Side-chain replacements in an antibody Fv against a helix-turn-helix protein

The target is a helix-turn-helix domain-containing protein from Streptomycetaceae.

Target sequence: MDTAATASSVQRRLHSVEAAAALIGIGRTATYDAIRLGRLRTVRCGRRRLVPTEWIDEYVELLKREAEASA

Starting Fv, with the heavy chain (HC) and light chain (LC) each numbered sequentially: VH: QVQLVQSGAEVKKPGASVKVSCKASGYTFTDYGINWMRQAPGQGLEWMGWIDAENGDTKYADKFQGRVTFTLDTSISTAYMELSRLRSDDTAVYYCARSDVGPAALDYWGQGTLVTVSS VL: DVVMTQSPLSLPVTLGQPASISCRSSQSLKQTATYNGLHWYLQKPGQSPQLLIYKVSNRFSGVPDRFSGSGSGTDFTLKISRVEAEDVGVYYCMQAYTTPLTFGQGTKLEIK

A model of the two together, with the target as the first chain:
């Protein structure tokens, strides 16, 4: 997600489920299903469910491996 | 301390509907999902679907799509499963179970509800 | 749908002896680099199922340490190091990698 910005920028490290869905490019239902199946890992911060950037990347890699295996 | 208590046994005729309740206690109901399974006499377990008590999202196994509906009443920490257009092969013990967040492990189960469908 | 195949389906065991139950999935169950969505349940006679092992190898609360789980990908094993009388029942593996969630056929453990 980070783009070597020329000015000081804030890297978001934790994303809402909705933001994670947007970054992955999938629907809300698909995102929550992935969470419930443990394919997309989350943390709790208080009552908030959040997705670390690294775990968004891991989910994309999982989908790539599955696509390669299903050929 | 976590407990899921289901409604009592039901006898139904083919074509009818049945609604089974599952009352949860001992935990924050809206933090978990409720899954529904059934077990025909002498047979194994079959997953019917889930409902997420946090947001009401449902997933139904394709086999039951169009015949089953999961609902919640969060004010009394209760989940419901309604199965319509019953057939004799719907005779089974129906279970609710709580899913832990993450890999969908079914950590606590209700006691089961026998639904008998006979002509 | 992911098919879960258990072996054996009937398992007579002498009290105090080890037991081993195999579960094979029709496709890999890897959810992350560190775990698979594979769980084990025990249904004792006349009771509802109870969670025994989750995520391949983690014992659920109150489960004795004579129970252990192992495996990865498509092949998984539940072991009981010394079978006791209360271990009688039907053991089910279940995959939670993808929907529909699916169970193995069950393995009936009996004391002979």
């Amino acid at each position: 997600m980070d783009t070597a910005a020329t000015a000081s920028s804030v890297q978001r490290r934790l994303h809402s489920v909705e933001a994670a869905a947007a970054l992955i490019g999938i629907g809300r239902t698909a995102t929550y299903d992935a969470i419930r199946l443990g394919r997309l890992r989350t943390v709790r911060c208080g009552r908030r469910r959040l997705v670390p950037t690294e775990w968004i990347d891991e989910y994309v890699e999982l989908l790539k491996r599955e696509a390669e295996a299903s050929a | 301390q976590v407990q899921l208590v289901q409604s009592g046994a039901e006898v139904k005729k083919p074509g009818a509907s049945v609604k089974v309740s599952c009352k949860a206690s001992g935990y924050t109901f809206t933090d978990y999902g409720i899954n529904w399974m059934r077990q025909a006499p002498g047979q194994g377990l079959e997953w019917m679907g889930w409902i997420d008590a946090e947001n009401g999202d449902t997933k139904y196994a394709d086999k039951f799509q169009g015949r089953v509906t999961f609902t919640l009443d969060t004010s009394i920490s209760t989940a419901y499963m309604e199965l319509s257009r019953l057939r004799s092969d719907d005779t089974a013990v129906y279970y609710c179970a709580r899913s832990d967040v993450g890999p969908a492990a079914l950590d606590y189960w209700g006691q089961g509800t026998l639904v008998t469908v006979s002509s | 749908d992911v098919v879960m195949t258990q072996s054996p389906l009937s398992l007579p065991v002498t009290l105090g002896q080890p037991a081993s139950i195999s579960c094979r999935s029709s496709q890999s169950l890897k959810q992350t680099a560190t775990y698979n969505g594979l769980h084990w349940y025990l249904q004792k006679p006349g009771q509802s199922p109870q969670l025994l092992i989750y995520k391949v190898s983690n014992r659920f609360s109150g489960v004795p340490d004579r129970f252990s789980g192992s495996g990865s990908g498509t092949d998984f094993t539940l072991k009981i190091s010394r079978v006791e009388a209360e271990d009688v029942g039907v053991y089910y593996c279940m995959q939670a990698y993808t929907t529909p969630l699916t169970f193995g056929q069950g393995t009936k453990l009996e004391i002979k």

Every structure and outcome here is a computed prediction, not a laboratory measurement.

The first variant, HC Asp57Gln/LC Ala96Ile, is predicted to weaken binding, so the starting design remains the reference, the best design so far. HC Asp57 in CDR-H2 forms salt bridges with target Arg28 and Arg36, which neutral glutamine only grazes. LC residue 96 hardly reaches target Leu37 in either form, so the lost charge is the likelier cause, though neither replacement is tested alone.

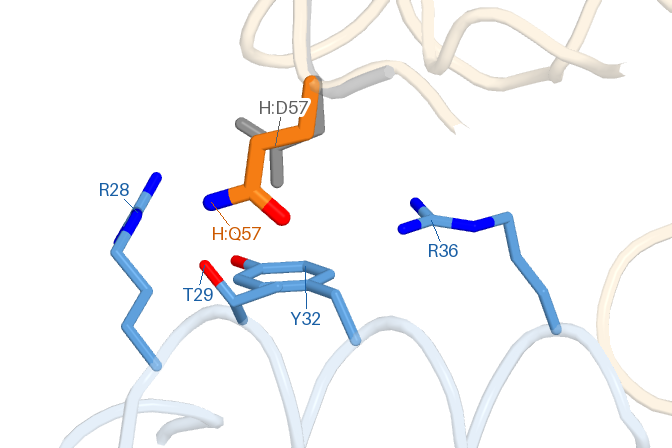
HC Asp57Gln near target Arg28, Tyr32 and Arg36, with the old side chain gray, the new one orange and target residues blue. Here and below, any dashes link polar atoms that lie close in one sampled model; the description keeps to bonds found in a majority of the models.

HC Val101Gln/LC Lys30Val is predicted to strengthen binding and becomes the reference. In CDR-H3, where valine only brushed target Arg49, glutamine hydrogen-bonds to it and rests against target Ile35 and Arg36. In CDR-L1, a scarcely engaged lysine gives way to a valine lying against target Arg65 and Glu66. Either replacement could be responsible.

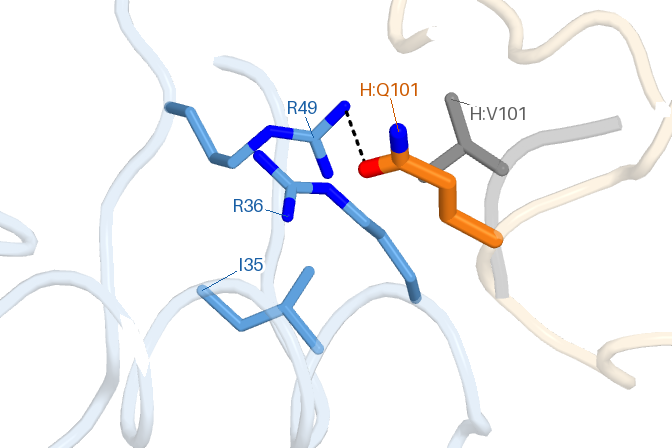
HC Val101Gln with target Ile35, Arg36 and Arg49.

HC Asn55Asp/HC Gln101Val is predicted to weaken binding sharply. The complex cannot be modelled reliably, so there are no new contacts to explain why. In the reference, HC Asn55 sits at the fringe of target Arg28, Tyr32 and Arg36, where an acid might have seemed welcome.

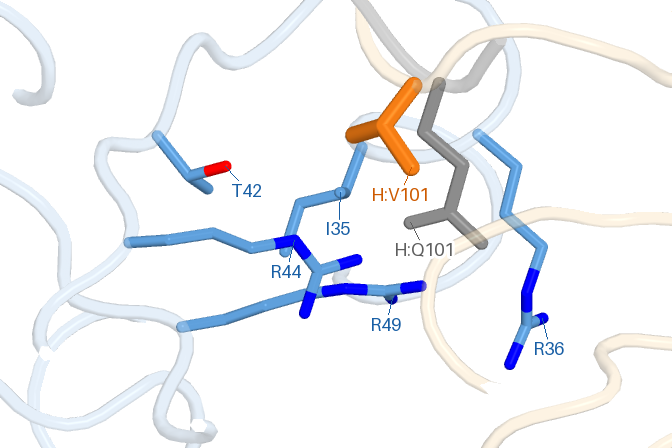
HC Gln101Val with target Ile35, Arg36, Arg44 and Arg49.

With HC Gly33Leu, binding is predicted to strengthen, and the leucine is carried forward. Glycine at this CDR-H1 position made no lasting contact, whereas leucine reaches target Arg36. It probably fills empty space beside the arginine, whose long side chain offers packing surface as well as charge.

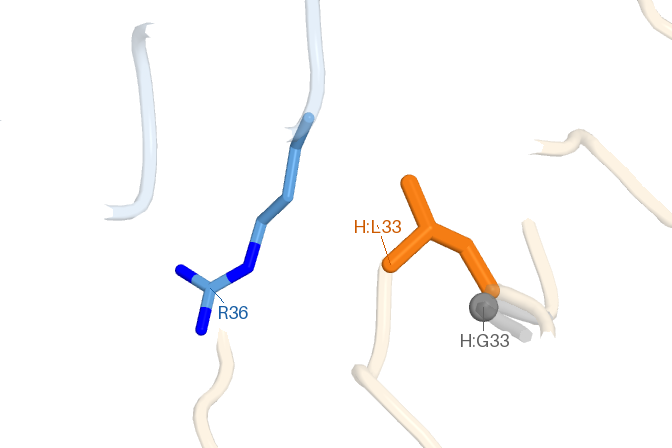
HC Gly33Leu beside target Arg36.

HC Asn55Trp/HC Lys59Asn is predicted to weaken binding greatly. The salt bridge from HC Lys59 to target Asp33 becomes a hydrogen bond, and the tryptophan gains no real contact for all its bulk. HC Asp31 also loses its salt bridge to target Arg44. Poorer charge pairing plausibly contributes, but the two replacements cannot be separated here.

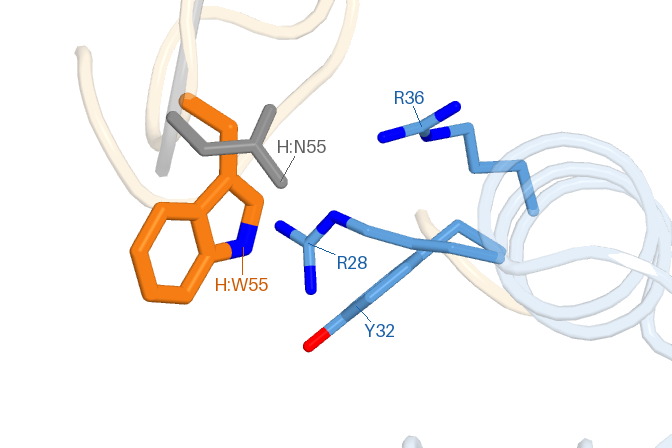
HC Asn55Trp near target Arg28, Tyr32 and Arg36.

HC Trp50Tyr is predicted to weaken binding. Tryptophan spans Arg36 and Leu37 on a target helix, while tyrosine keeps only the arginine. The smaller ring seems unable to cover the hydrophobic leucine as well.

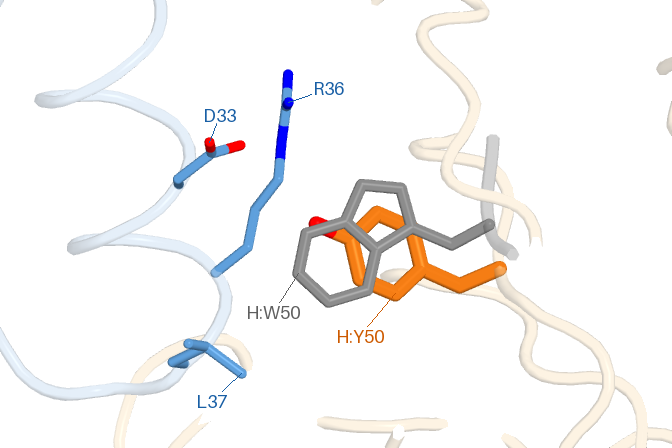
HC Trp50Tyr with target Asp33, Arg36 and Leu37.

For LC Lys30Val's reversal paired with a nearby replacement, LC Val30Lys/LC Asn36Thr, the prediction is weaker binding. Valine's packing against target Arg65 and Glu66 is exchanged for a backbone hydrogen bond to Arg65, and LC Tyr35 loses its hold on target Arg39 and Leu62. LC residue 36 has no stable contact either way. This suggests valine suits LC position 30 better, although the threonine could act indirectly through loop shape.

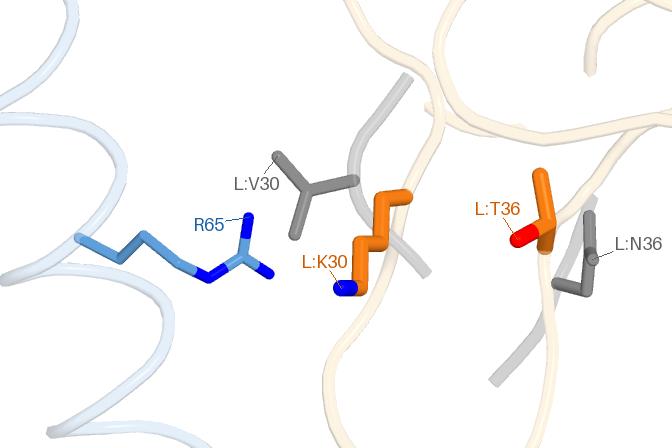
LC Val30Lys/LC Asn36Thr with target Arg65, the old binder overlaid on the new pose.

HC Lys59Asp is predicted to weaken binding severely. The salt bridge to target Asp33 is replaced by a close approach of negative charges, presumably turning attraction into repulsion. Even on this arginine-rich surface, the local partner appears to decide which charge fits.

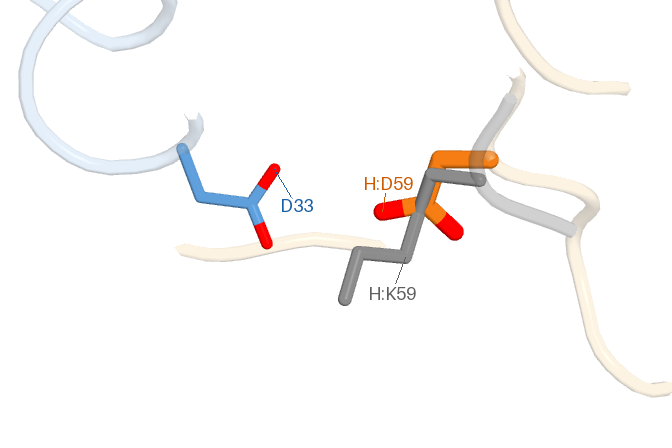
HC Lys59Asp beside target Asp33.

HC Asp100Glu/LC Tyr35Phe is predicted to strengthen binding, and both replacements join the reference. Their own contacts do not explain the gain: HC residue 100 still only skims target Arg36, and phenylalanine covers target Gly38, Arg39 and Leu62 as tyrosine did. Nearby, however, HC Gly102 gains backbone-to-backbone hydrogen bonds with target Ile35 and Arg36, while HC Gln101 shifts its contacts. CDR-H3 may be seated better.

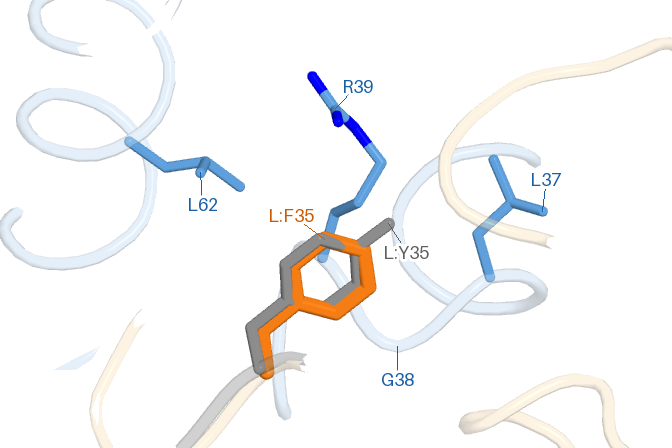
LC Tyr35Phe with target Leu37, Gly38, Arg39 and Leu62.

HC Pro103Thr/LC Ser28Lys leaves predicted binding about the same and is not kept. Threonine, like proline, makes only glancing contact with target Arg36 and Leu37. The lysine settles against target Ala69, apparently too peripheral a contact to matter.

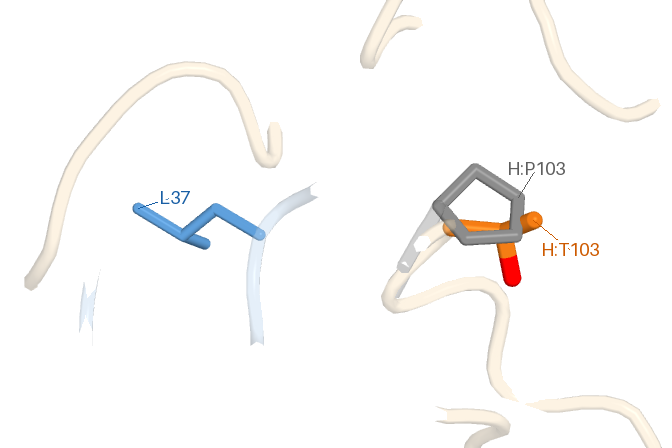
HC Pro103Thr near target Leu37.

HC Asp52Trp is predicted to weaken binding drastically, leaving no dependable model of the complex. HC Asp52 both lies against target Arg36 and forms a salt bridge with it. Tryptophan removes that charge and probably crowds a closely surrounded arginine.

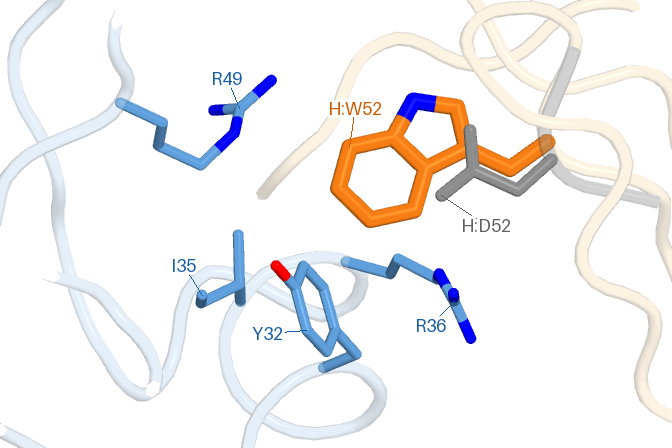
HC Asp52Trp with target Tyr32, Ile35, Arg36 and Arg49.

HC Gln101Val on its own is predicted to leave binding essentially unchanged, and the reference keeps glutamine. Valine retains contact with target Arg49 and adds Ile35 and Arg36, while HC Gly102 loses its backbone bond to Ile35. In hindsight, this points to LC Lys30Val for the earlier gain and HC Asn55Asp for the earlier steep loss, although the reference has changed since.

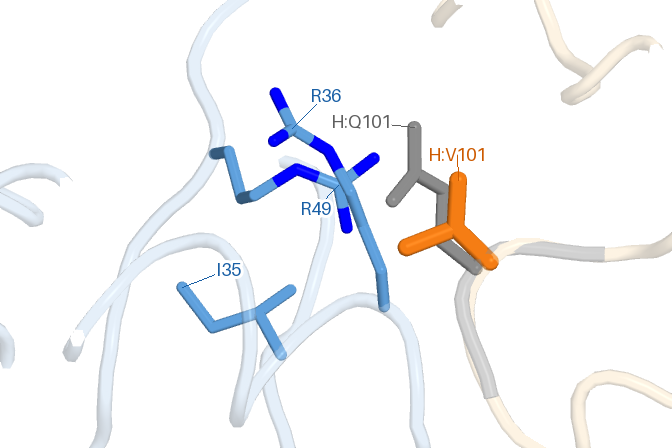
HC Gln101Val with target Ile35, Arg36 and Arg49.

HC Gln101Ile makes no appreciable difference to predicted binding, so glutamine stays. Isoleucine meets the same target residues as valine and costs the same neighboring backbone bond. Extra packing may be offsetting lost hydrogen bonding.

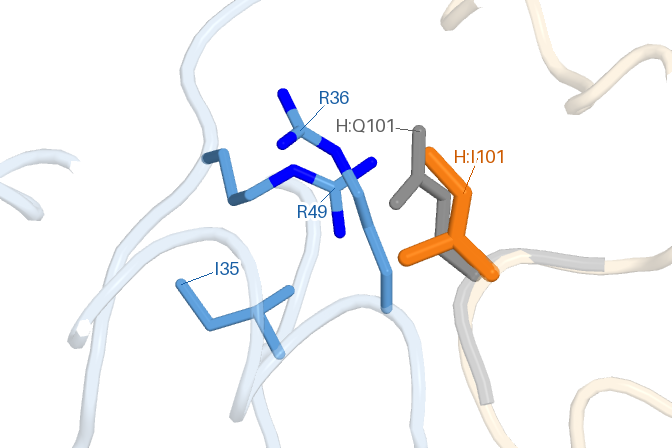
HC Gln101Ile with target Ile35, Arg36 and Arg49.

HC Lys59Asn/HC Gly102His is predicted to weaken binding. Asparagine again offers target Asp33 a hydrogen bond in place of a salt bridge. Histidine leans on target Gly38 but lacks glycine's backbone bonds to target Ile35 and Arg36, perhaps because those need a conformation that glycine adopts easily. Either loss could account for the result.

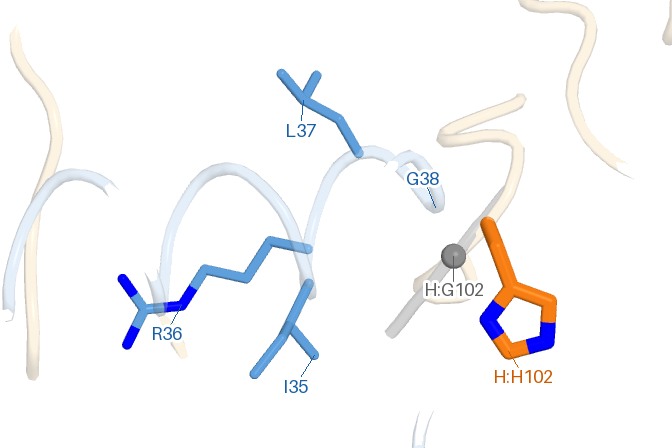
HC Gly102His with target Ile35, Arg36, Leu37 and Gly38.

With HC Glu54Tyr/LC Phe35Glu, binding is predicted to weaken greatly. Tyrosine touches target Arg49 but cannot replace glutamate's salt bridges to target Arg44 and Arg49. On the light chain, glutamate abandons the patch of target Gly38, Arg39 and Leu62 that the ring covered. Both sites appear to receive unsuitable chemistry, though their shares of the loss are unknown.

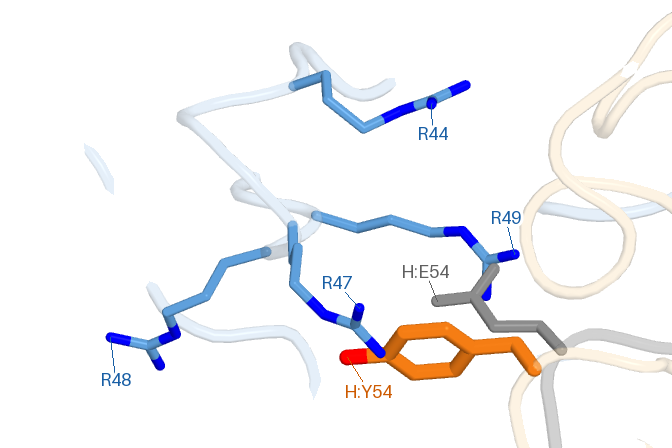
HC Glu54Tyr near target Arg44, Arg47, Arg48 and Arg49.

LC Tyr97Glu is predicted to weaken binding by a wide margin. This CDR-L3 position keeps its backbone hydrogen bond to target Arg39 and even adds a salt bridge there, but the new carboxylate lies close to target Glu66. That repulsion, perhaps together with the loss of the ring, seems to outweigh the new pairing.

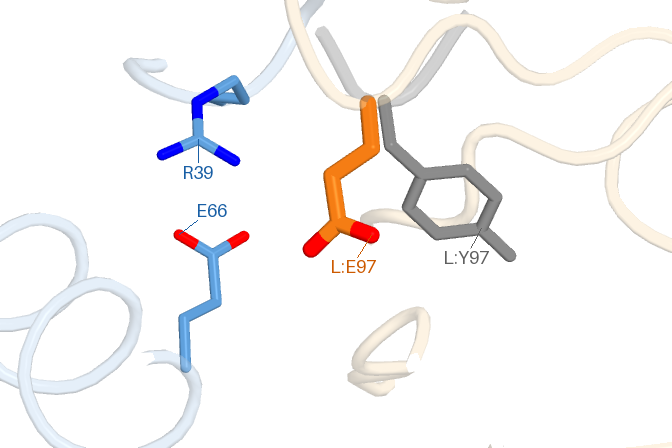
LC Tyr97Glu with target Arg39 and Glu66.

LC Leu101Phe is predicted to weaken binding. Phenylalanine makes fuller contact with target Leu37, but HC Ala104 loses that same residue, LC Thr32 parts from target Leu62, and LC Tyr97 loses its bond to target Arg39. The larger ring probably wins its place by unsettling the rest of the interface.

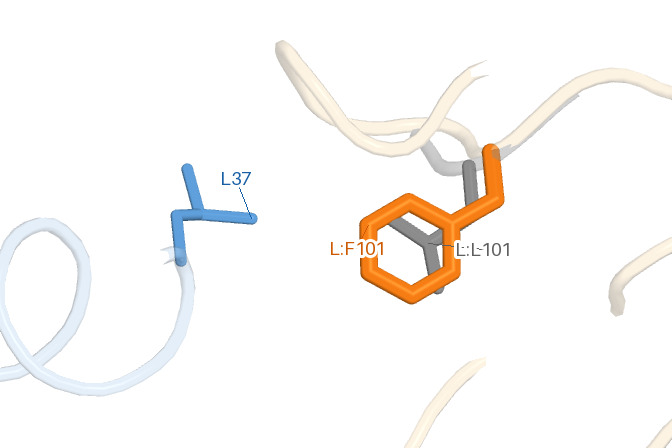
LC Leu101Phe beside target Leu37.

For HC Glu100Gly/LC Phe35Trp, binding is predicted to weaken. Tryptophan preserves the ring's contacts and adds hydrogen bonds to the backbone of target Leu37 and Gly38, yet HC Gly102 and LC Tyr97 lose their backbone bonds to the target. HC residue 100 remains marginal to target Arg36. Added bulk in CDR-L1 or added flexibility in CDR-H3 could be the cause.

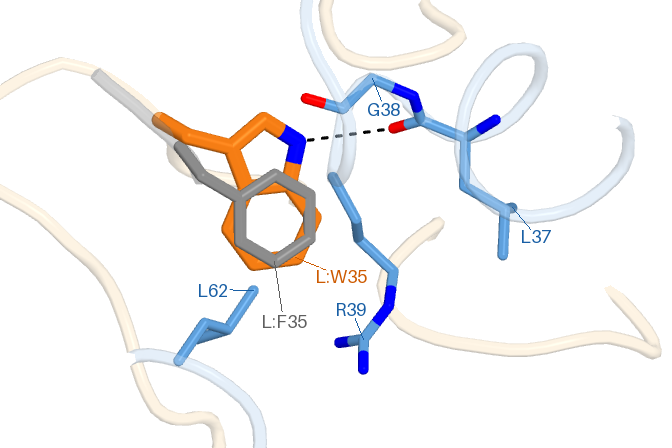
LC Phe35Trp with target Leu37, Gly38, Arg39 and Leu62.

The best design overall carries HC Gly33Leu/HC Asp100Glu/HC Val101Gln and LC Lys30Val/LC Tyr35Phe. It is predicted to bind far more strongly than the start, with a confidently modelled interface.

Final sequence: VH: QVQLVQSGAEVKKPGASVKVSCKASGYTFTDYLINWMRQAPGQGLEWMGWIDAENGDTKYADKFQGRVTFTLDTSISTAYMELSRLRSDDTAVYYCARSEQGPAALDYWGQGTLVTVSS VL: DVVMTQSPLSLPVTLGQPASISCRSSQSLVQTATFNGLHWYLQKPGQSPQLLIYKVSNRFSGVPDRFSGSGSGTDFTLKISRVEAEDVGVYYCMQAYTTPLTFGQGTKLEIK

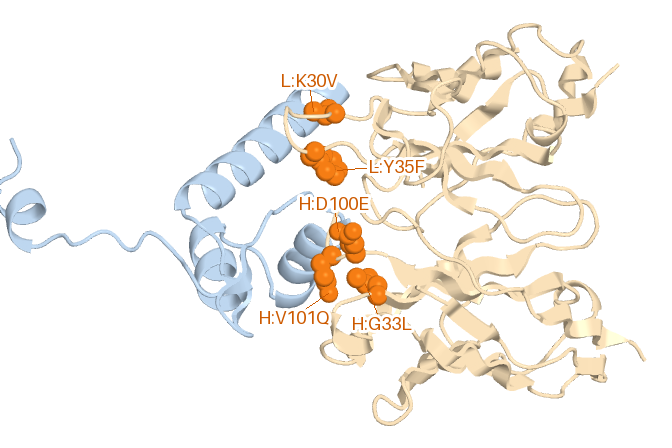
The final complex, with the target pale blue, the binder pale orange and side chains that differ from the start as orange spheres.

The predictions favor a binder that encloses target Arg36 with both charge and packing: aspartates at HC 52 and 57, leucine at HC 33, and a tryptophan at HC 50 that also covers target Leu37. Around this center, they favor locally matched charges, with HC Asp31 facing target Arg44, HC Glu54 facing target Arg44 and Arg49, and HC Lys59 facing target Asp33. In CDR-H3, glycine at HC 102 appears to suit backbone pairing, while HC 101 accepts glutamine, valine or isoleucine. On the light chain, the favored designs have a compact nonpolar valine at LC 30, against the target helix bearing Leu62, Arg65 and Glu66, and phenylalanine at LC 35, over target Gly38, Arg39 and Leu62.

The predictions disfavor acids near target Asp33 or Glu66, the loss of established salt bridges, and larger rings at HC 52 or LC 101. Replacing HC Asn55 also looks risky, though it is only tested in pairs. A new contact seems worth little when it displaces packing or backbone hydrogen bonds elsewhere.